A binder for this site on IscX, a bacterial FeS assembly protein, faces two chemical demands at once. The largely helical surface exposes methionine and isoleucine side chains that favor burial, right beside lysine, arginine and acidic groups that need water or a polar partner.

Target sequence: MKWTDVRDIAIELVESKPDVDPLTVRFTDLQEWVMALPGFEDEQERCNEKILEAIQMMWIDERD

Starting antibody Fv: VH: QVQLQQSGPRLVRPSQTLSLTCAISGDSISAAYRYWSWIRQSPSRGLEWLGRTLPYKSGSNDYAVSVKSRITVNPDTSRNQFTLQLNSVTPEDTALYYCARDDLVIITFGFDYWGQGTLVTVSS VL: QSALTQPASVSGSPGQSITISCTGTSSDVGRNNYFSWYQQHPDKAPKVLLYDVSKRPSGVSSRFSGSKSGNTASLTISGLQAEDQADYHCSSDGSDNTDVFGGGTKLTVL

Backbone model:
């Protein structure tokens, strides 16, 4: 699972962080949580603000 | 099918504000996972990304460092369009201006739809 | 100066393969793996050929391939055709949430 797998990442965040409001997340925390996900295999240097915004948007949508 | 249709003046005087509009059909400006950008092209600098808006969920705007002090990109969800405002223009802002879509789900970090281009001349 | 350096021109004959390079001039831009490539015919808007270094959008021929090594992304066009004569632009998405383009490469098919 890589940074560009935005939907898969969002599904994992819904399951692992059910009590977190995605609208209030700090991007530094979000980056750390994504890199700690089981099966995540990508470089920290490939993370940027644009990708974290996409993950946040997908996380909101997957949460319903 | 998605289409981006540009409009705006083609001649702007130095020190004035350049304003362009990009009207969207076949897609919604407020759809998730879409950035809406302005890009310009000149013989001396080639393609130059200027800035973008992310209107979904009161998202954010990002601007190129070179124009950050002078640029605004505004969404207009009621008209399904977005605008470029570039303040205090000089002849160096003379270029062919494009609007473009970046769809993060289908084509990650690629501009998949472009407007037709508007050649803007900045001259006395 | 663009943060991405491309050769100003390249040429090849029909049926041959050519490679166009795109080299980052800063460590942040060159380390990013979100390189994309655009084809632009005269008087036309650019069209995306490749994204995320080597991924092809639907409808783009497999004759277009991409790779990256260090700070250099490469576009390879195999089986050159007359309609491949165009300008080619690389782009990268940096860590500061901005996009940058290379200076462009004019491909001539002889």
């Amino acid at each position: 699972m890589k940074w560009t797998d935005v939907r898969d990442i969002a599904i994992e965040l819904v399951e692992s962080k059910p009590d977190v409001d995605p609208l209030t997340v700090r991007f530094t925390d979000l980056q750390e949580w994504v890199m700690a996900l089981p099966g995540f295999e990508d470089e920290q240097e490939r993370c940027n603000e644009k990708i974290l915004e996409a993950i946040q948007m997908m996380w909101i949508d997957e949460r319903d | 099918q998605v289409q981006l249709q540009q409009s705006g003046p083609r001649l702007v005087r130095p020190s004035q504000t350049l304003s362009l509009t990009c009207a969207i059909s076949g897609d919604s400006i407020s759809a998730a996972y879409r950035y809406w950008s302005w890009i310009r092209q000149s013989p001396s600098r080639g393609l130059e990304w200027l800035g973008r808006t992310l209107p979904y969920k009161s998202g954010s705007n990002d601007y190129a460092v070179s124009v950050k002090s002078r640029i605004t990109v505004n969404p207009d969800t009621s008209r399904n369009q977005f605008t470029l405002q570039l303040n205090s223009v000089t002849p160096e802002d003379t270029a062919l201006y494009y609007c473009a879509r970046d769809d993060l789900v289908i084509i990650t970090f690629g501009f998949d739809y472009w407007g037709q281009g508007t050649l803007v001349t900045v001259s006395s | 100066q663009s943060a991405l350096t491309q050769p100003a021109s390249v040429s090849g004959s029909p049926g041959q393969s050519i490679t166009i390079s795109c080299t980052g001039t800063s460590s942040d831009v060159g380390r990013n793996n979100y390189f994309s490539w655009y084809q632009q015919h005269p008087d036309k808007a650019p069209k995306v050929l490749l994204y995320d270094v080597s991924k092809r959008p639907s409808g783009v021929s497999s004759r277009f391939s991409g790779s990256k090594s260090g700070n250099t992304a490469s576009l390879t066009i195999s089986g050159l055709q007359a309609e491949d004569q165009a300008d080619y632009h690389c782009s990268s998405d940096g860590s500061d949430n901005t996009d940058v383009f290379g200076g462009g490469t004019k491909l001539t098919v002889l």

All structures and binding changes described here were computed, with nothing measured at the bench. Numbering is sequential along each chain. Antibody residues are marked heavy or light, and all others belong to the target.

In the starting model, heavy D102 and light D93 formed salt bridges with target K50, while heavy Y35, heavy L104 and heavy F109 surrounded it. The first two heavy loops covered target M57, and light Y34 and light D52 held target R46.

## Variant 1: heavy Y35Q, light N97Y

Heavy Y35Q with light N97Y gave a predicted loss against the start. Originally, heavy Y35 hydrogen-bonded to target E53, and light N97 to the backbone of K50. The variant could not be placed reliably, so disruption of those bonds was only a possible cause.

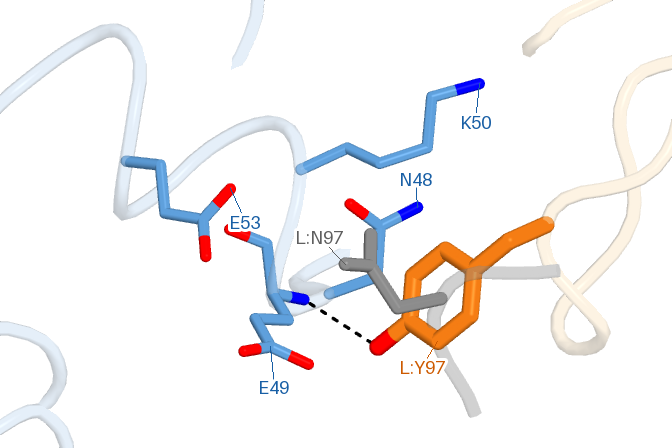
Light N97Y near target E49, K50 and E53, with the old side chain gray, the new one orange and target residues blue. The close-ups each come from a single predicted structure, whose polar contacts are dashed; the text counts only contacts that most of the models share.

## Variant 2: heavy T108Q, light D93H

Pairing heavy T108Q with light D93H was expected to hurt. The threonine had touched target T4, and the aspartate had paired with K50. A mostly neutral histidine would replace that charge poorly, though no dependable structure confirmed this.

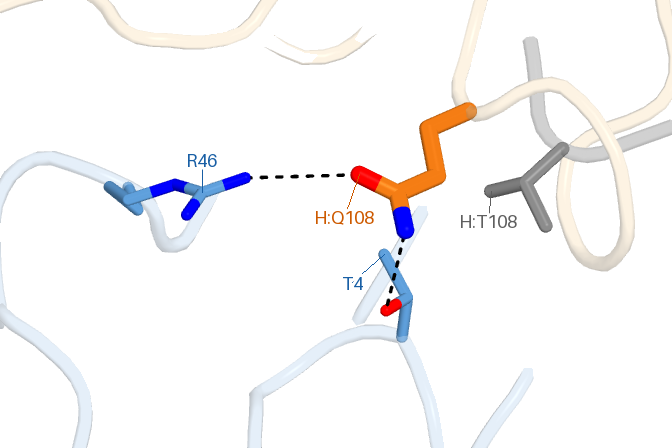
Heavy T108Q beside target T4 and R46.

## Variant 3: heavy L104V, light D99Q

With heavy L104V and light D99Q, the antibody was expected to be a weaker binder. The leucine had rested against target K50 and A54, while the aspartate only grazed K50. Valine may have lacked reach, but the modelled complex was too uncertain to tell.

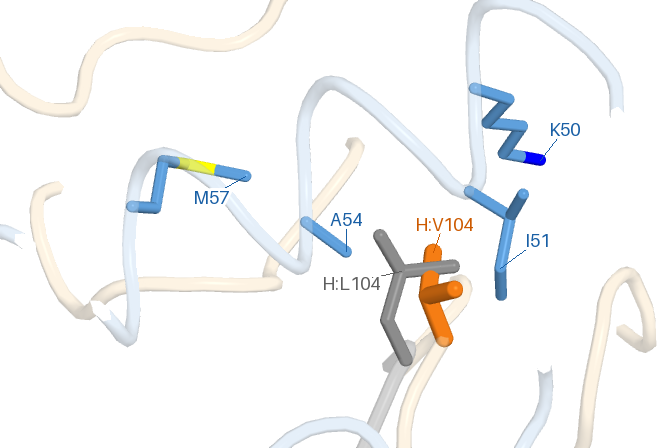
Heavy L104V with target K50, I51, A54 and M57.

## Variant 4: light D93Q, light G94S

Light D93Q and light G94S were predicted to be damaging together, leaving the start as the best design so far. Glutamine removed a negative partner of target K50, and serine replaced a flexible glycine that had brushed N48. Their new contacts could not be trusted.

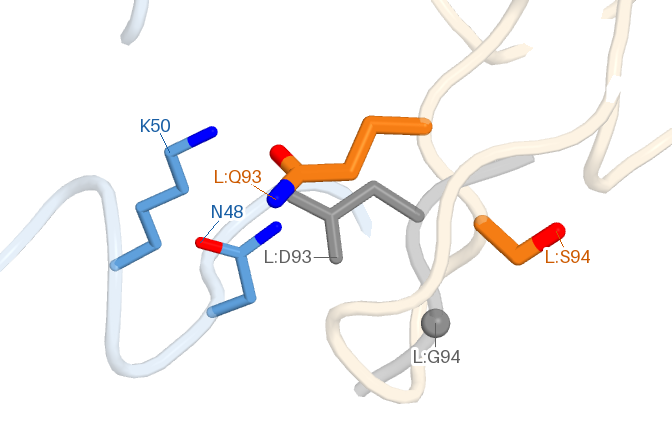
Light D93Q and light G94S near target N48 and K50.

## Variant 5: heavy Y33G, heavy K57L, heavy L104M

Heavy Y33G, heavy K57L and heavy L104M produced a large predicted gain and were carried forward. Where the lysine had made no lasting contact, leucine lay against target E53 and M57. Heavy M104 kept K50 and A54 and also reached I51.

Glycine gave up the tyrosine's hydrogen bond to target D61 and most of its contact with M57 and M58, but neighboring heavy A32 settled onto M57 and D61. Better nonpolar coverage probably helped, although no mutation could be credited alone.

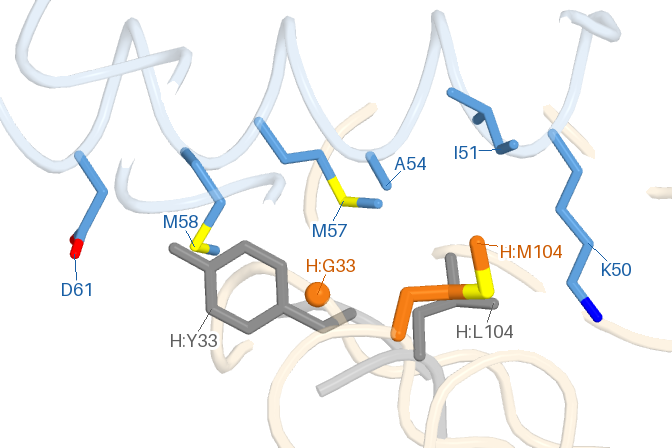
Heavy L104M and heavy Y33G with target K50, I51, M57 and D61.

## Variant 6: heavy L57Y, light Y34M

On this new background, heavy L57Y plus light Y34M was expected to reduce affinity sharply. Heavy Y57 hydrogen-bonded to target Q56 but left E53. Light M34 touched K50 and I51, giving up T4 and the hydrogen bond to the R46 backbone. Methionine has no hydroxyl, and that lost anchor plausibly contributed.

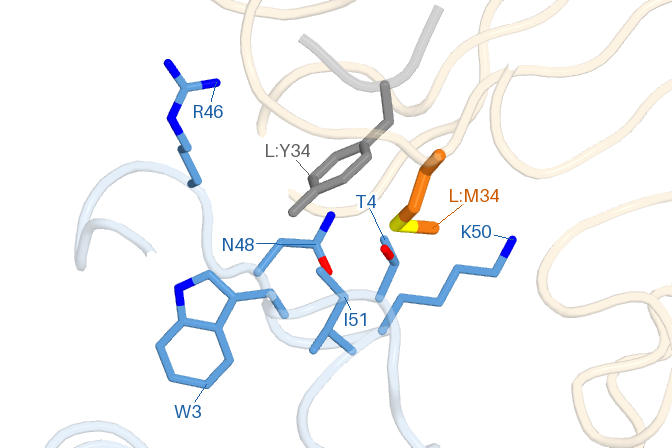
Light Y34M among target T4, R46, K50 and I51.

## Variant 7: heavy A32W, heavy T108Y, light N97R

A large predicted loss followed heavy A32W, heavy T108Y and light N97R. Each added something: tryptophan reached target M58, tyrosine left T4 to hydrogen-bond with N48, and arginine paired with E53. However, heavy Y35 lost its hold on M57 and the K50 backbone, suggesting that the extra bulk disturbed the existing fit.

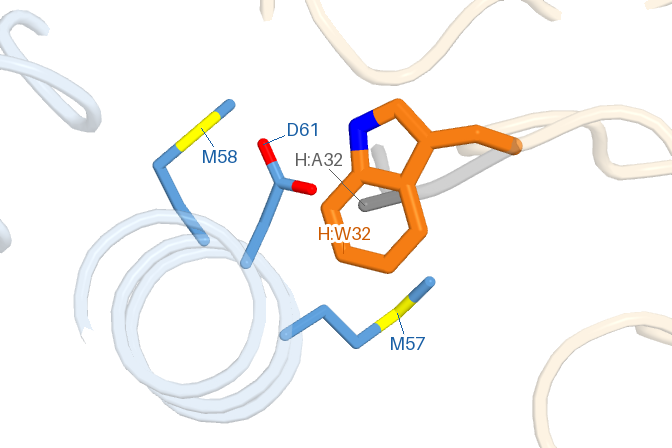
Heavy A32W beside target M57, M58 and D61.

## Variant 8: heavy Y35K, heavy M104I

Heavy Y35K combined with heavy M104I was expected to hurt badly. Lysine formed a salt bridge with target E53 but dropped the tyrosine's contacts with K50 and M57. Isoleucine touched A54 and M57, abandoning K50 and I51. One new charge pair apparently could not repay the lost packing.

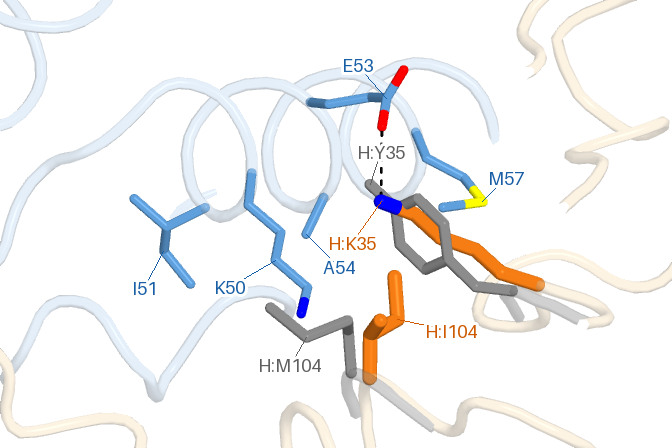
Heavy M104I and heavy Y35K with target K50, I51, E53 and A54.

## Variant 9: heavy R52Y, heavy L54V

Heavy R52Y and heavy L54V were predicted to be advantageous, and both entered the best design so far. Tyrosine stayed against target K50 without bringing a positive charge, while valine kept M57 and released E53. Elsewhere, heavy V105 reached target R7 and light K55 hydrogen-bonded to T4. Either reduced repulsion or adjusted packing could have been responsible.

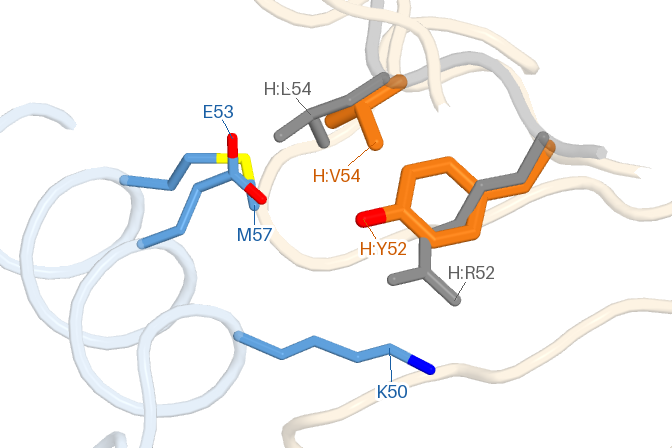
Heavy L54V and heavy R52Y near target K50, E53 and M57.

## Variant 10: heavy L57M, heavy F109N

Adding heavy L57M and heavy F109N brought a predicted loss. The methionine met target Q56 and M57, where leucine had most recently touched I60. Asparagine scarcely reached K50 and I51, both previously covered by the phenyl ring. A small polar group probably suited that hydrocarbon surface poorly.

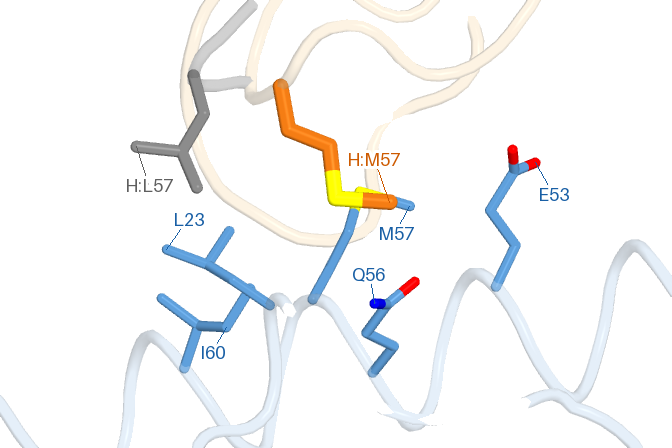
Heavy L57M with target Q56, M57 and I60.

## Variant 11: heavy Y52R, heavy V105A

Heavy Y52R with heavy V105A was expected to enhance affinity, and the pair was kept. Alanine retained target M58 and withdrew from R7, heavy L57 regained E53, and light D93 hydrogen-bonded to N48. The restored arginine again sat near positive K50, so that repulsion seemed affordable. The contacts offered no clear reason for the gain.

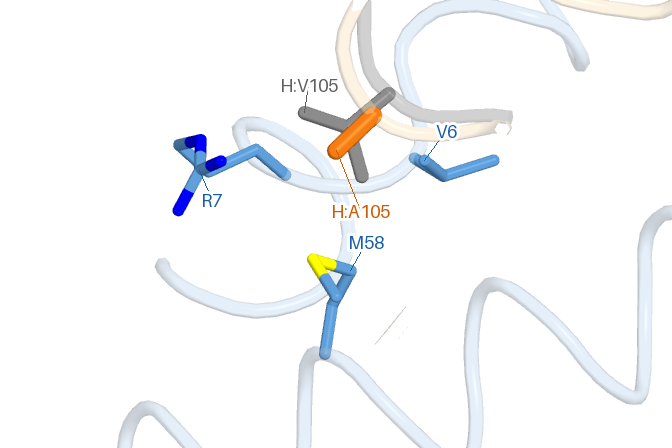
Heavy V105A beside target V6, R7 and M58.

## Variant 12: heavy S60D, heavy A105I

The variant carrying heavy S60D and heavy A105I was expected to be a weaker binder. Serine had skimmed target E53, whereas aspartate found no stable partner. Isoleucine added V6 and R7 to the existing M58 contact. These contacts did not explain the loss, though crowding or repulsion from E53 was possible.

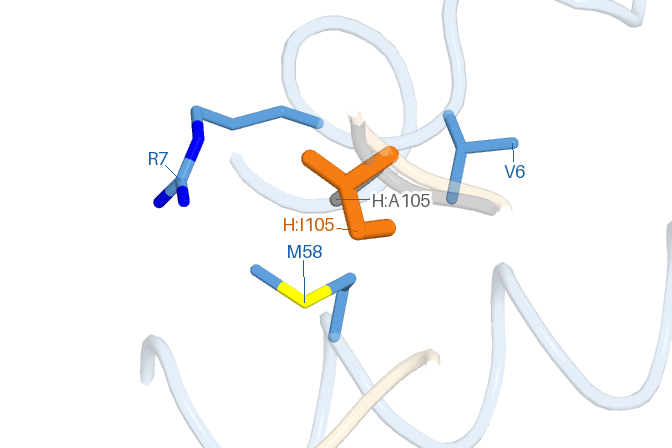
Heavy A105I beside target V6, R7 and M58.

## Variant 13: heavy M104V, heavy T108L

Together, heavy M104V and heavy T108L were predicted to be highly damaging. Valine held only target A54, losing K50 and I51, and heavy Y35 lost its bond to the K50 backbone. Leucine kept T4 and picked up I51, but apparently could not substitute for methionine's long, flexible reach.

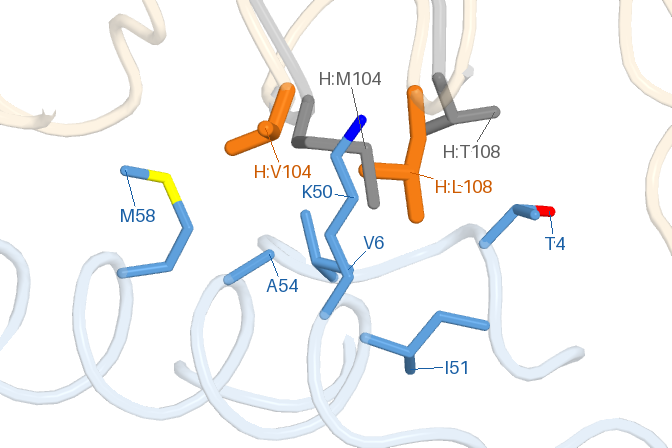
Heavy M104V and heavy T108L with target T4, K50, I51 and A54.

## Variant 14: light N32Q, light Y34L

Light N32Q plus light Y34L was expected to reduce affinity. Both original residues had hydrogen-bonded with target R46, and neither replacement did. Glutamine only skirted E45 through N48, while leucine retained just I51. As in variant 6, the result was consistent with a role for the tyrosine's ring and hydroxyl.

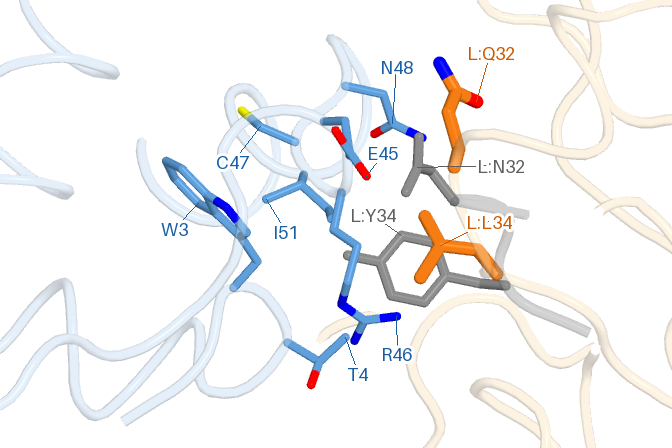
Light Y34L and light N32Q near target T4, E45, R46 and I51.

## Variant 15: heavy Y35F, light N32F

Heavy Y35F and light N32F were predicted to be tolerated, with essentially no change, and were not kept. Heavy F35 lost the hydroxyl's hydrogen bonds but lay against target K50, E53 and M57, hinting that the ring mattered most. Light F32 left E45 and R46, while light R31 gained bonds to the target backbone that may have compensated.

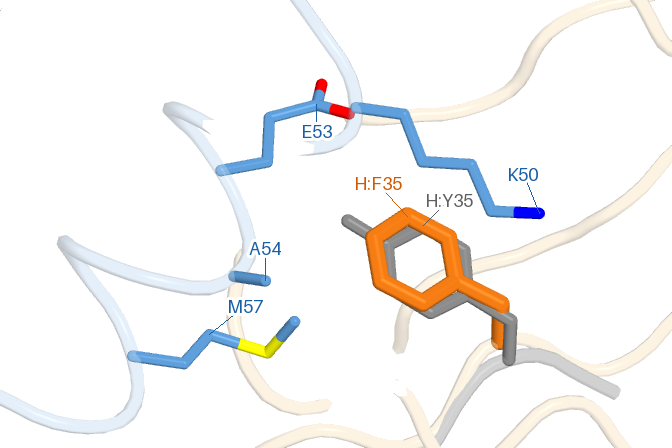
Heavy Y35F with target K50, E53, A54 and M57.

## What IscX wants from a binder

The best design overall was variant 11, expected to be a much stronger binder than the start. It carried heavy Y33G, heavy L54V, heavy K57L, heavy L104M and heavy V105A.

Final sequence: VH: QVQLQQSGPRLVRPSQTLSLTCAISGDSISAAGRYWSWIRQSPSRGLEWLGRTVPYLSGSNDYAVSVKSRITVNPDTSRNQFTLQLNSVTPEDTALYYCARDDMAIITFGFDYWGQGTLVTVSS VL: QSALTQPASVSGSPGQSITISCTGTSSDVGRNNYFSWYQQHPDKAPKVLLYDVSKRPSGVSSRFSGSKSGNTASLTISGLQAEDQADYHCSSDGSDNTDVFGGGTKLTVL

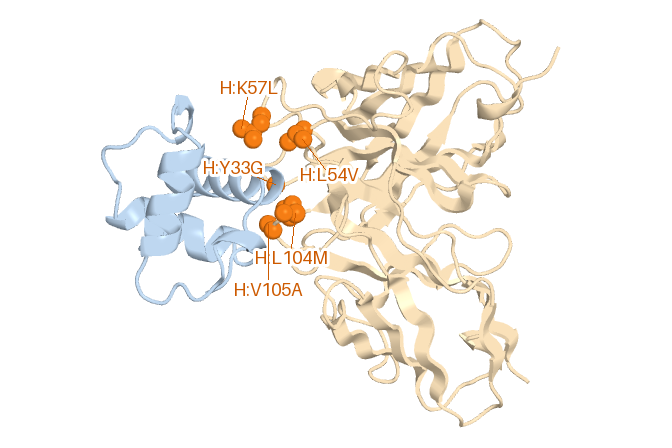
The final complex, with the target pale blue, the binder pale orange and side chains that differ from the start as orange spheres.

Because mutations always came in groups, preferences at single positions remain inferences. Around target K50 and I51, the predictions favored aromatic rings at heavy 35 and heavy 109 and a flexible methionine at heavy 104, with heavy D102 supplying the countercharge. Near target M57 and M58, they favored small residues at heavy 32, heavy 33 and heavy 105, and aliphatic ones at heavy 54 and heavy 57. Target R46 was best served by a tyrosine at light 34, accompanied by an acid at light 52.

The predictions argued against beta-branched residues at heavy 104, larger residues at heavy 108, and removing the charge at light 93. Above all, they favored keeping K50 and I51 covered, since new salt bridges and hydrogen bonds elsewhere did not rescue variants that stripped away that packing.